Mutations in a minibinder against a hemerythrin domain-containing protein

A methionine flanked by two nearby prolines marks one end of the site studied here, a largely helical surface on a hemerythrin domain-containing protein from a Betaproteobacteria bacterium. The binder is a 66-residue miniprotein. All structures, and all judgments of whether binding rises, falls or holds, are computed rather than measured.

Target sequence: MAKAKAKRKPKTPDAIELLRKDHAAVKQAFKQFERAKYKDANAMREFVATICNDLTMHTKVEEEIFYPAVRAKIKDDDVMNEALVEHNSAKTLIAEIGKLQGDDPMLKPSVTVLAEYVQHHVREEEREIMPKAKRLKLDLAGLAEQMLRRKEELKGSI

Starting binder: QRPFTEREELLHDLVIAAYKQAKKYKVPPEHLAQFIDILFKLQGIEDKEAFLSHSKFREAVEKILQ

The predicted pose of the binder on its target:
Amino acid sequence: MAKAKAKRKPKTPDAIELLRKDHAAVKQAFKQFERAKYKDANAMREFVATICNDLTMHTKVEEEIFYPAVRAKIKDDDVMNEALVEHNSAKTLIAEIGKLQGDDPMLKPSVTVLAEYVQHHVREEEREIMPKAKRLKLDLAGLAEQMLRRKEELKGSI
Amino acid sequence: QRPFTEREELLHDLVIAAYKQAKKYKVPPEHLAQFIDILFKLQGIEDKEAFLSHSKFREAVEKILQ
């Protein structure tokens, strides 16, 4: 019965809106990291771990669901390949950060560099992939449902 | 000397951010160097000496270290 009322759009965000929300959230998290006064080194380390976990979840969802759907239609393997290279670079930086204790003097430099790299990747994705994806007539609402379900699964295992 | 490519411009921004933070937090030089080596590998820059000797990079680093 709900499917018969095509005139009313649900307030559920589509796949691109979901990704933009994640991008805004991680940008805010990096700003908070830079400005926060931490109770101790452990509090700072836990906040960094939260950022890195959110990024890991975001990239997994993109790689498993969003990117394959876009790649199938976009006819631009170079832009999709570059996005995957940037994901692998971010994963390498996250892994390096994961080796650091909260009192390591390299922790803040490493997270600052990760933030710069992520902002570069986000800018490229929002400029080069998302406008093209909007023109591809993808089922963006269906992709959003898959992506949200996958995020819930990942929260249970990450 | 030729202008930086787009990949070299990104590397420059990342390395400069690392230098600024390393100065602020008094990172041991060998730890900073190891991290910078990772950044070079990620960007695939083969000629490190050409990058490190580039006037744009040298001037930016000198400004940070003063």
């Amino acid at each position: 019965m709900a499917k018969a009322k095509a005139k009313r759009k649900p307030k559920t965000p589509d796949a691109i809106e979901l990704l933009r929300k994640d991008h805004a959230a991680v940008k805010q998290a990096f700003k908070q990291f830079e400005r926060a006064k931490y109770k101790d080194a452990n509090a700072m380390r836990e906040f960094v771990a939260t950022i890195c976990n959110d990024l890991t979840m975001h990239t997994k969802v993109e790689e498993e669901i969003f990117y394959p759907a876009v790649r199938a239609k976009i006819k631009d393997d170079d832009v999709m390949n570059e996005a995957l290279v940037e994901h692998n670079s971010a994963k390498t930086l996250i892994a390096e950060i994961g080796k650091l204790q909260g009192d390591d003097p390299m922790l803040k430099p490493s997270v600052t560099v990760l933030a710069e790299y992520v902002q570069h990747h986000v800018r490229e994705e929002e400029r080069e992939i998302m406008p093209k994806a909007k023109r591809l007539k993808l089922d963006l609402a269906g992709l959003a449902e898959q992506m949200l379900r996958r995020k819930e699964e990942l929260k249970g295992s990450i | 000397q030729r202008p930086f490519t787009e990949r070299e411009e990104l590397l420059h921004d990342l390395v400069i951010a690392a230098y600024k933070q390393a100065k602020k937090y008094k990172v041991p030089p060998e730890h900073l160097a190891q991290f910078i080596d990772i950044l070079f590998k990620l960007q695939g820059i083969e000629d490190k000496e050409a990058f490190l000797s580039h006037s744009k990079f040298r001037e930016a680093v000198e400004k940070i270290l003063q």

Binder helix 1 lies along the target from His120 and Tyr117 to Pro109 and Lys108. The following loop meets target Pro105 and Met106, and helix 2 returns across target Val113, Glu96, Leu93, Thr92 and Ser89. Each variant is made from, and compared with, the best design so far, called the template.

(1) Val27Met alters the binder loop, where valine rests against target Pro105 and Met106. This variant is predicted to fall far short of the template in binding the target. It cannot be placed reliably on the site, which suggests that the loop has too little room for the longer methionine.

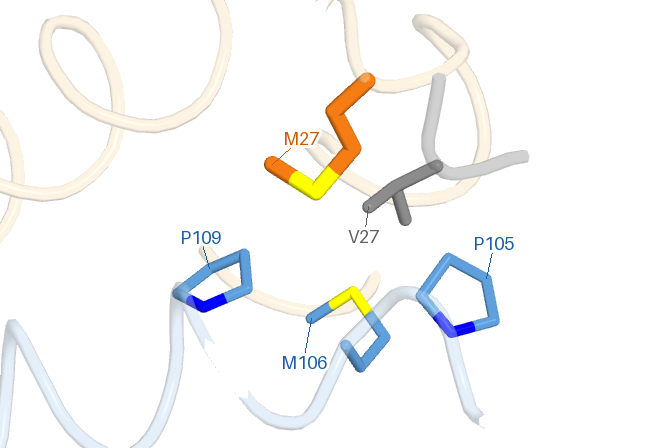
Val27Met beside target Pro105, Met106 and Pro109, with the old side chain gray, the new one orange and target residues blue, as in all close-ups. The close-ups each come from a single predicted structure, whose polar contacts are dashed; only those that persist from model to model count as bonds in the text.

(2) His31Asp replaces a helix 2 histidine that only grazes target Met106. Predicted binding is improved, and the variant becomes the template. The aspartate sits near target Asp104, a pairing of like charges that does not explain the gain. Aspartate often stabilizes the start of a helix, so the benefit might arise within the binder.

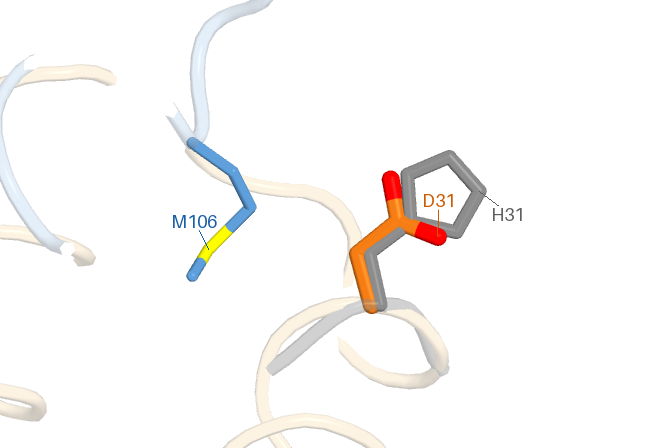
His31Asp beside target Met106.

(3) Leu32Met changes the next helix 2 residue, also in marginal contact with target Met106. Bearing this mutation, the binder is expected to bind much less strongly. Binder Met32 and Asp31 both settle against Met106, while binder Tyr25 hydrogen-bonds to target Lys108 and leaves Pro109. The added contacts may come at the price of a less favorable fit around the loop.

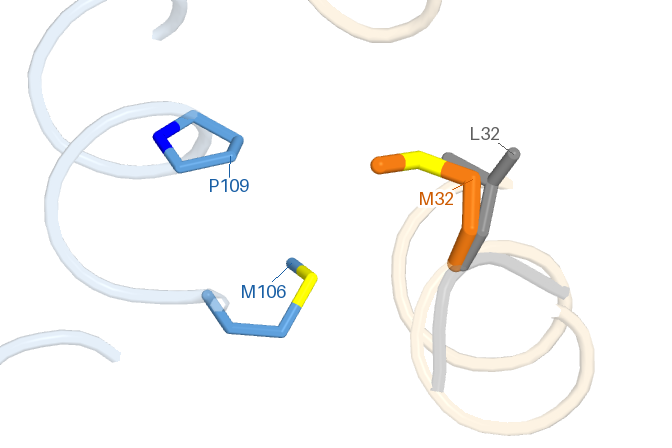
Leu32Met near target Met106 and Pro109.

(4) Phe35Thr acts on the middle of helix 2, where the phenyl ring lies among target Leu93, Met106, Ser110 and Val113. The mutation leaves a far weaker predicted binder, with no dependable binding mode. A short, partly polar threonine probably cannot fill the mostly nonpolar space that the ring occupies.

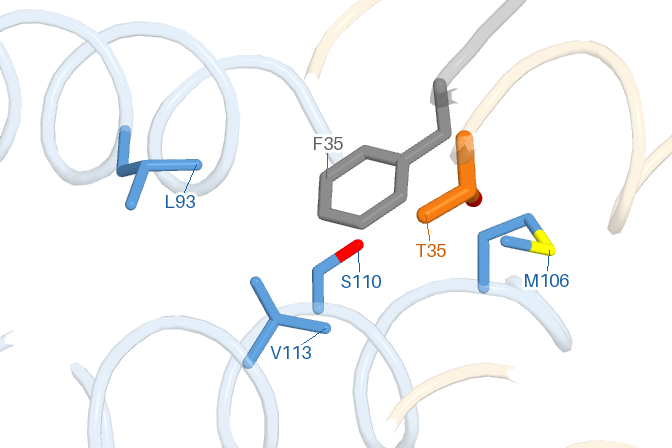
Phe35Thr among target Leu93, Met106, Ser110 and Val113.

(5) Gln21Arg replaces a helix 1 glutamine lying over target Pro109 and Thr112. The variant underperforms the template in computed binding. Arginine keeps those contacts and adds a hydrogen bond to Thr112 and a salt bridge to target Glu34. These may not repay the cost of immobilizing and partly desolvating a long, charged side chain.

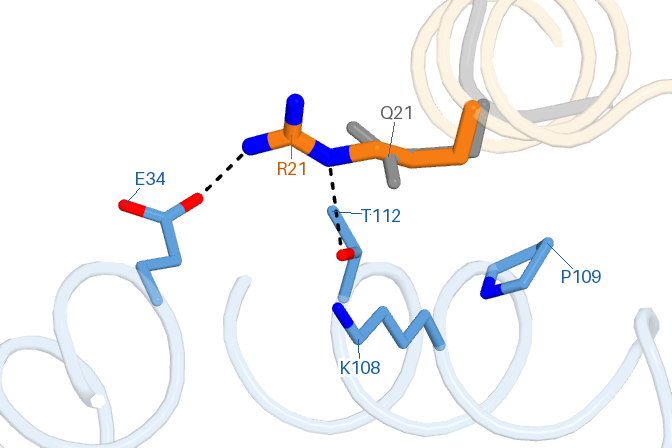
Gln21Arg with target Glu34, Lys108, Pro109 and Thr112.

(6) Ile38Lys changes a helix 2 isoleucine that leans on target Glu96. Modelled binding is impaired. Lysine stays against Glu96 and forms a salt bridge with it, while binder Tyr25 and Asp31 shift their contacts as in variant 3. An exposed ion pair competes with water and may be worth less here than isoleucine's nonpolar surface.

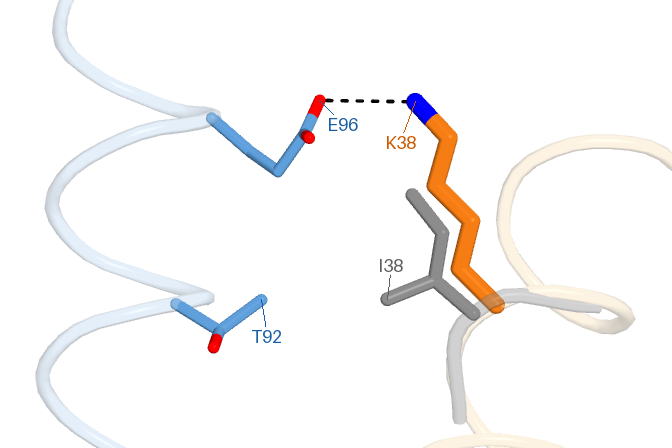
Ile38Lys beside target Thr92 and Glu96.

(7) Arg7Lys+Ile38Leu alters a helix 1 arginine that forms a salt bridge with target Glu82, along with the isoleucine against target Glu96. With both mutations, the binder is predicted to bind more strongly, and it becomes the template. Lys7 scarcely reaches Glu82, Leu38 keeps the Glu96 contact, and binder Asp31 now rests on target Met106. Leucine suits a helix better than isoleucine and stays nonpolar, but neither mutation is tested alone.

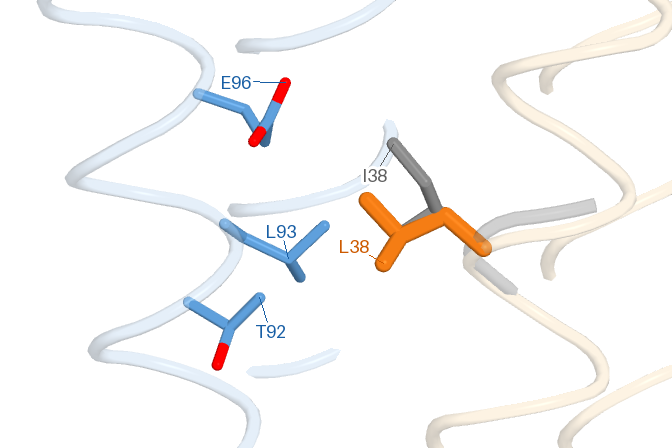
Ile38Leu beside target Thr92, Leu93 and Glu96.

(8) Ala22Glu+Leu42Ala changes a helix 1 alanine that brushes target Pro109 and a helix 2 leucine that covers target Ser89, Thr92 and Leu93. The pair makes the binder far weaker in the prediction, and its position on the target becomes uncertain. Losing leucine's packing, introducing a charge near Pro109, or both could be responsible.

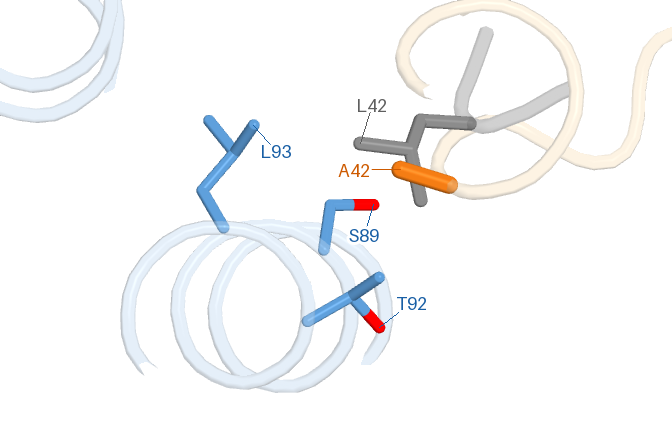
Leu42Ala opposite target Ser89, Thr92 and Leu93.

(9) Gln21Trp returns to the binder glutamine over target Pro109 and Thr112. This variant is computed to perform far below the template. Tryptophan retains both contacts and reaches target Lys108, but binder Tyr25 loses target Pro109 and binder Asp31 loses target Met106. The bulky ring appears to displace its neighbors, and, like arginine, may be too large for this position.

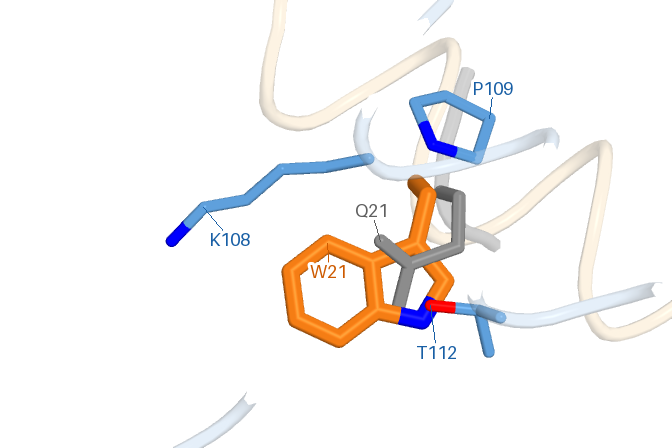
Gln21Trp against target Lys108, Pro109 and Thr112.

(10) Val27Trp replaces the binder's loop valine, still in contact with target Pro105 and Met106. Predicted binding is severely impaired, and no convincing complex forms. Together with the methionine result, this points to a size limit that hydrophobic character cannot overcome.

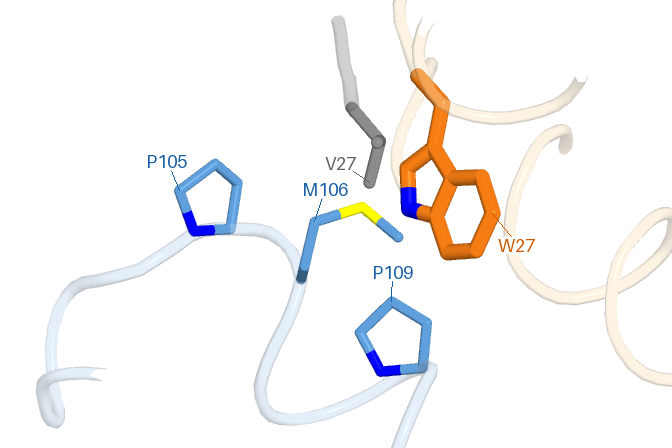
Val27Trp near target Pro105, Met106 and Pro109.

(11) Asp13Arg reverses the charge of a helix 1 residue with no persistent target contact. The binder is expected to bind with about the same strength, so the template is kept. Arginine lies against target Glu116 and forms a salt bridge with it, but also approaches target Arg123. Attraction and repulsion may roughly cancel.

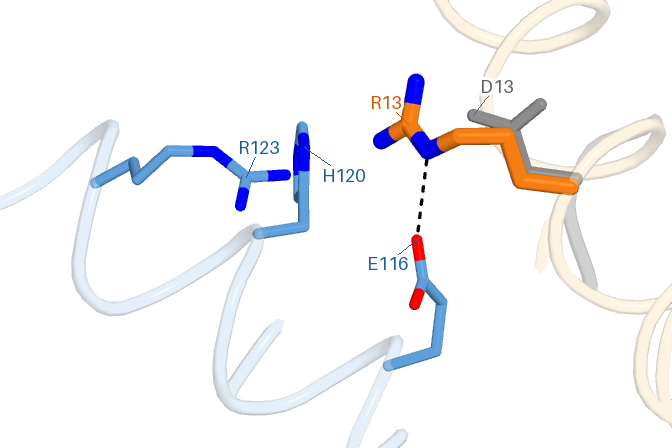
Asp13Arg near target Glu116, His120 and Arg123.

(12) Asp13Arg+Ala17Leu+Val27Ala combines that charge reversal with mutations of a helix 1 alanine that skims target Val113 and Glu116 and of the loop valine on target Pro105 and Met106. The result is a stronger predicted binder and the new template. Arg13 again pairs with Glu116 near target Arg123, and Leu17 spreads over target Thr112, Val113 and Glu116. Ala27 keeps the valine's contacts, and binder Pro28 joins it on Pro105. Since Asp13Arg alone changes little, leucine's added packing or a closer loop fit is the likelier source, though neither is isolated.

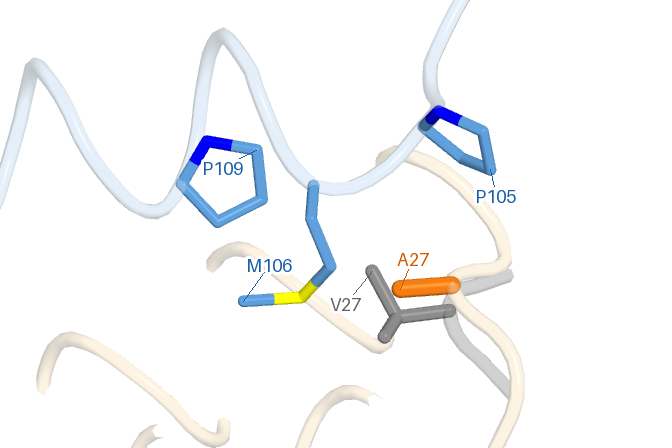
Val27Ala beside target Pro105, Met106 and Pro109.

(13) Phe35Asp+Leu42Ser changes two helix 2 residues, the phenylalanine among target Leu93, Met106, Ser110 and Val113 and the leucine over target Ser89, Thr92 and Leu93. The variant is modelled as far inferior to the template and lacks a well-defined placement. Both mutations remove nonpolar bulk, and aspartate would be costly to bury. Their effects cannot be separated, although variant 4 already shows position 35 to be sensitive.

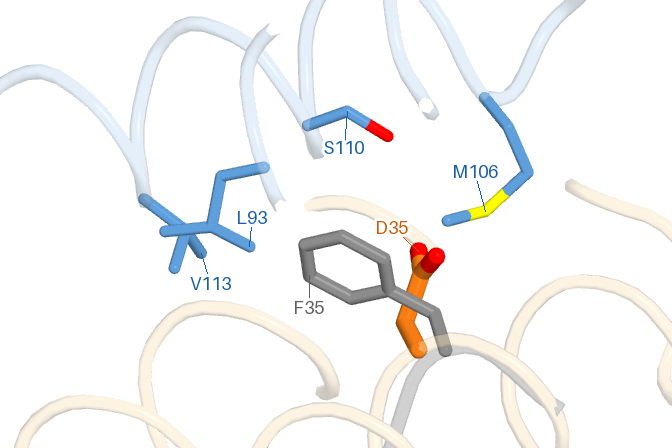
Phe35Asp, with the variant overlaid on the earlier design's pose, among target Leu93, Met106, Ser110 and Val113.

(14) Lys26Ala shortens a binder loop residue that makes only glancing contact with target Pro105. Computed binding is essentially unchanged, and the mutation is not carried forward. Alanine's contact is just as faint, suggesting that the lysine side chain contributes little to the interface.

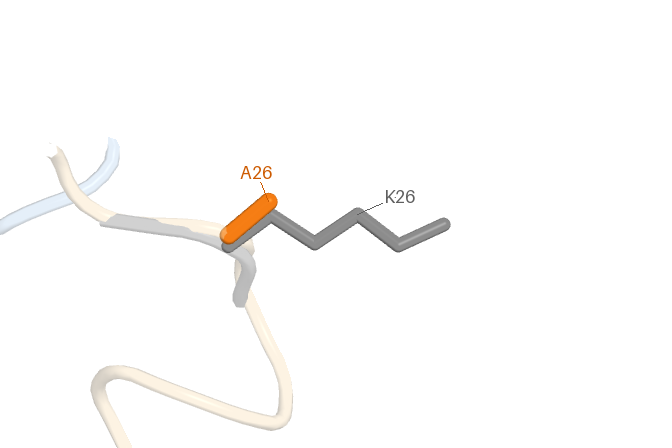
Lys26Ala, with no target residue close enough to be drawn.

(15) Tyr25Thr+Leu42Arg replaces the helix 1 tyrosine on target Lys108 and Pro109 and the helix 2 leucine on target Ser89, Thr92 and Leu93. Carrying both, the binder is predicted to bind less strongly. Thr25 moves to target Pro105 and hydrogen-bonds to its backbone, while Arg42 keeps Ser89 and Thr92 but loses Leu93. Binder Leu32 gains target Met106, and binder Leu17 loses target Val113. Reduced nonpolar packing plausibly outweighs the new contacts, and either mutation could contribute.

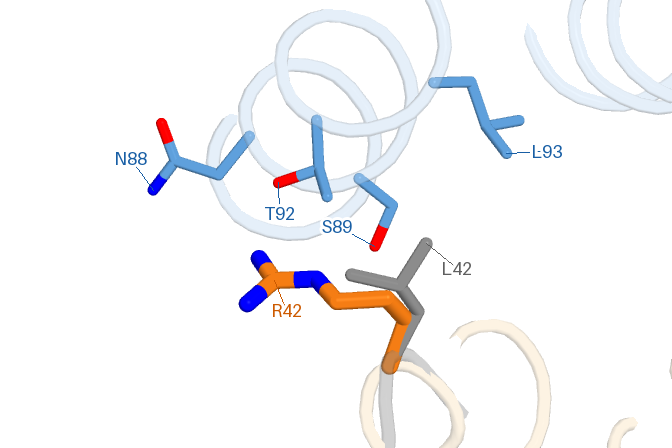
Leu42Arg near target Asn88, Ser89, Thr92 and Leu93.

(16) Ala27Val+Asp31His restores two starting residues, replacing the alanine on target Pro105 and Met106 and the aspartate on Met106 near target Asp104. This leaves an about equally good predicted binder, and the template stands. Val27 keeps the alanine's contacts, His31 only grazes Met106, and binder Pro28 leaves Pro105. Unless the reversions offset each other, neither Ala27 nor Asp31 is essential in this background, which indirectly points to Leu17 for the gain in variant 12.

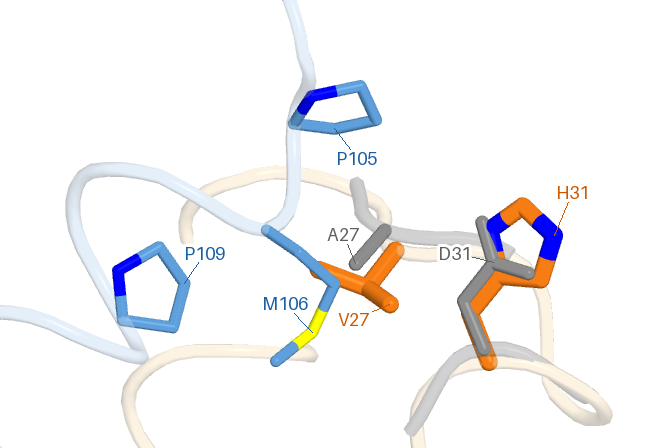
Ala27Val+Asp31His beside target Pro105, Met106 and Pro109.

(17) Leu39Tyr enlarges a helix 2 residue that contacts target Val113. The variant roughly matches the template in modelled binding and is not adopted. Tyrosine touches both Val113 and target Leu93, while binder Phe35 shifts from those residues toward target Glu96 and Leu100, and binder Asp31 loses target Met106. The new ring seems to take over surface that was already covered, with no net benefit.

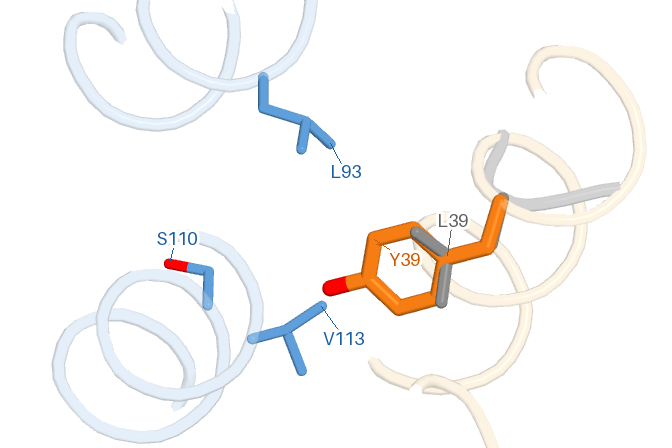
Leu39Tyr near target Leu93, Ser110 and Val113.

(18) Leu10Lys+Ala18His+Asp31Thr changes the helix 1 leucine on target Tyr117 and His120, a helix 1 alanine just reaching target Val113, and the helix 2 aspartate on target Met106 near Asp104. Predicted binding is greatly impaired, and the binder cannot be positioned with confidence. Lysine may disrupt packing against the aromatic rings and histidine may crowd Val113, but no single mutation can be blamed.

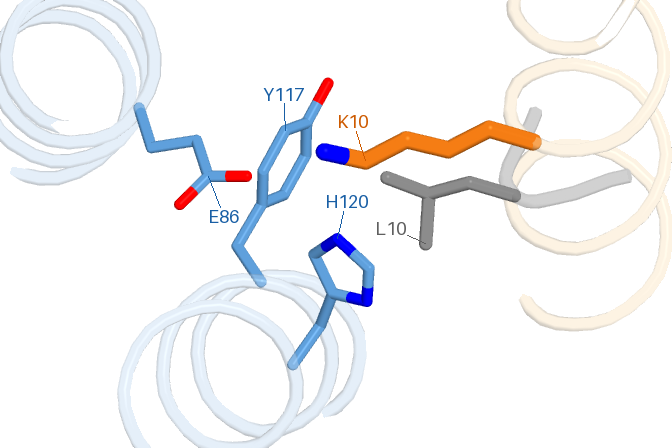
Leu10Lys near target Glu86, Tyr117 and His120.

The best design overall is variant 12, which carries Arg7Lys+Asp13Arg+Ala17Leu+Val27Ala+His31Asp+Ile38Leu. It is predicted to bind far better than the starting design, with a confidently modelled interface.

Final binder: QRPFTEKEELLHRLVILAYKQAKKYKAPPEDLAQFIDLLFKLQGIEDKEAFLSHSKFREAVEKILQ

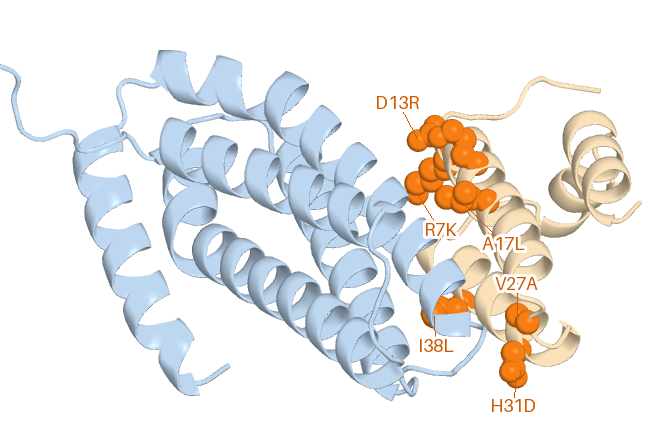
The whole final complex, with the target pale blue, the binder pale orange and side chains that differ from the start as orange spheres.

For this target, the predictions favor continuous nonpolar packing from both binder helices. Helix 2 is best served by a large hydrophobic residue at position 35, where phenylalanine meets target Leu93, Met106, Ser110 and Val113. Leucine suits position 38, against target Thr92 and Glu96, and position 39 accepts leucine or tyrosine. Leu42 is worth keeping over target Leu93, although it is only ever replaced alongside another mutation.

On helix 1, binder Leu10, Leu14 and Leu17 cover the target from Thr112 to His120, and Tyr25 lies on target Lys108 and Pro109. Support for these comes from contacts and combined mutations, and Leu14 is never varied. Binder position 21 favors glutamine over the larger arginine and tryptophan, and position 27 needs a small side chain, alanine or valine, against target Pro105 and Met106. Positions 13 and 26 are more permissive.

The predictions argue against bulk at binder position 27, methionine at position 32, and small polar residues in place of Phe35. They also give no reason to pursue salt bridges for their own sake, since new pairs with target Glu34, Glu96 and Glu116, each introduced alone, leave computed binding weaker or unchanged.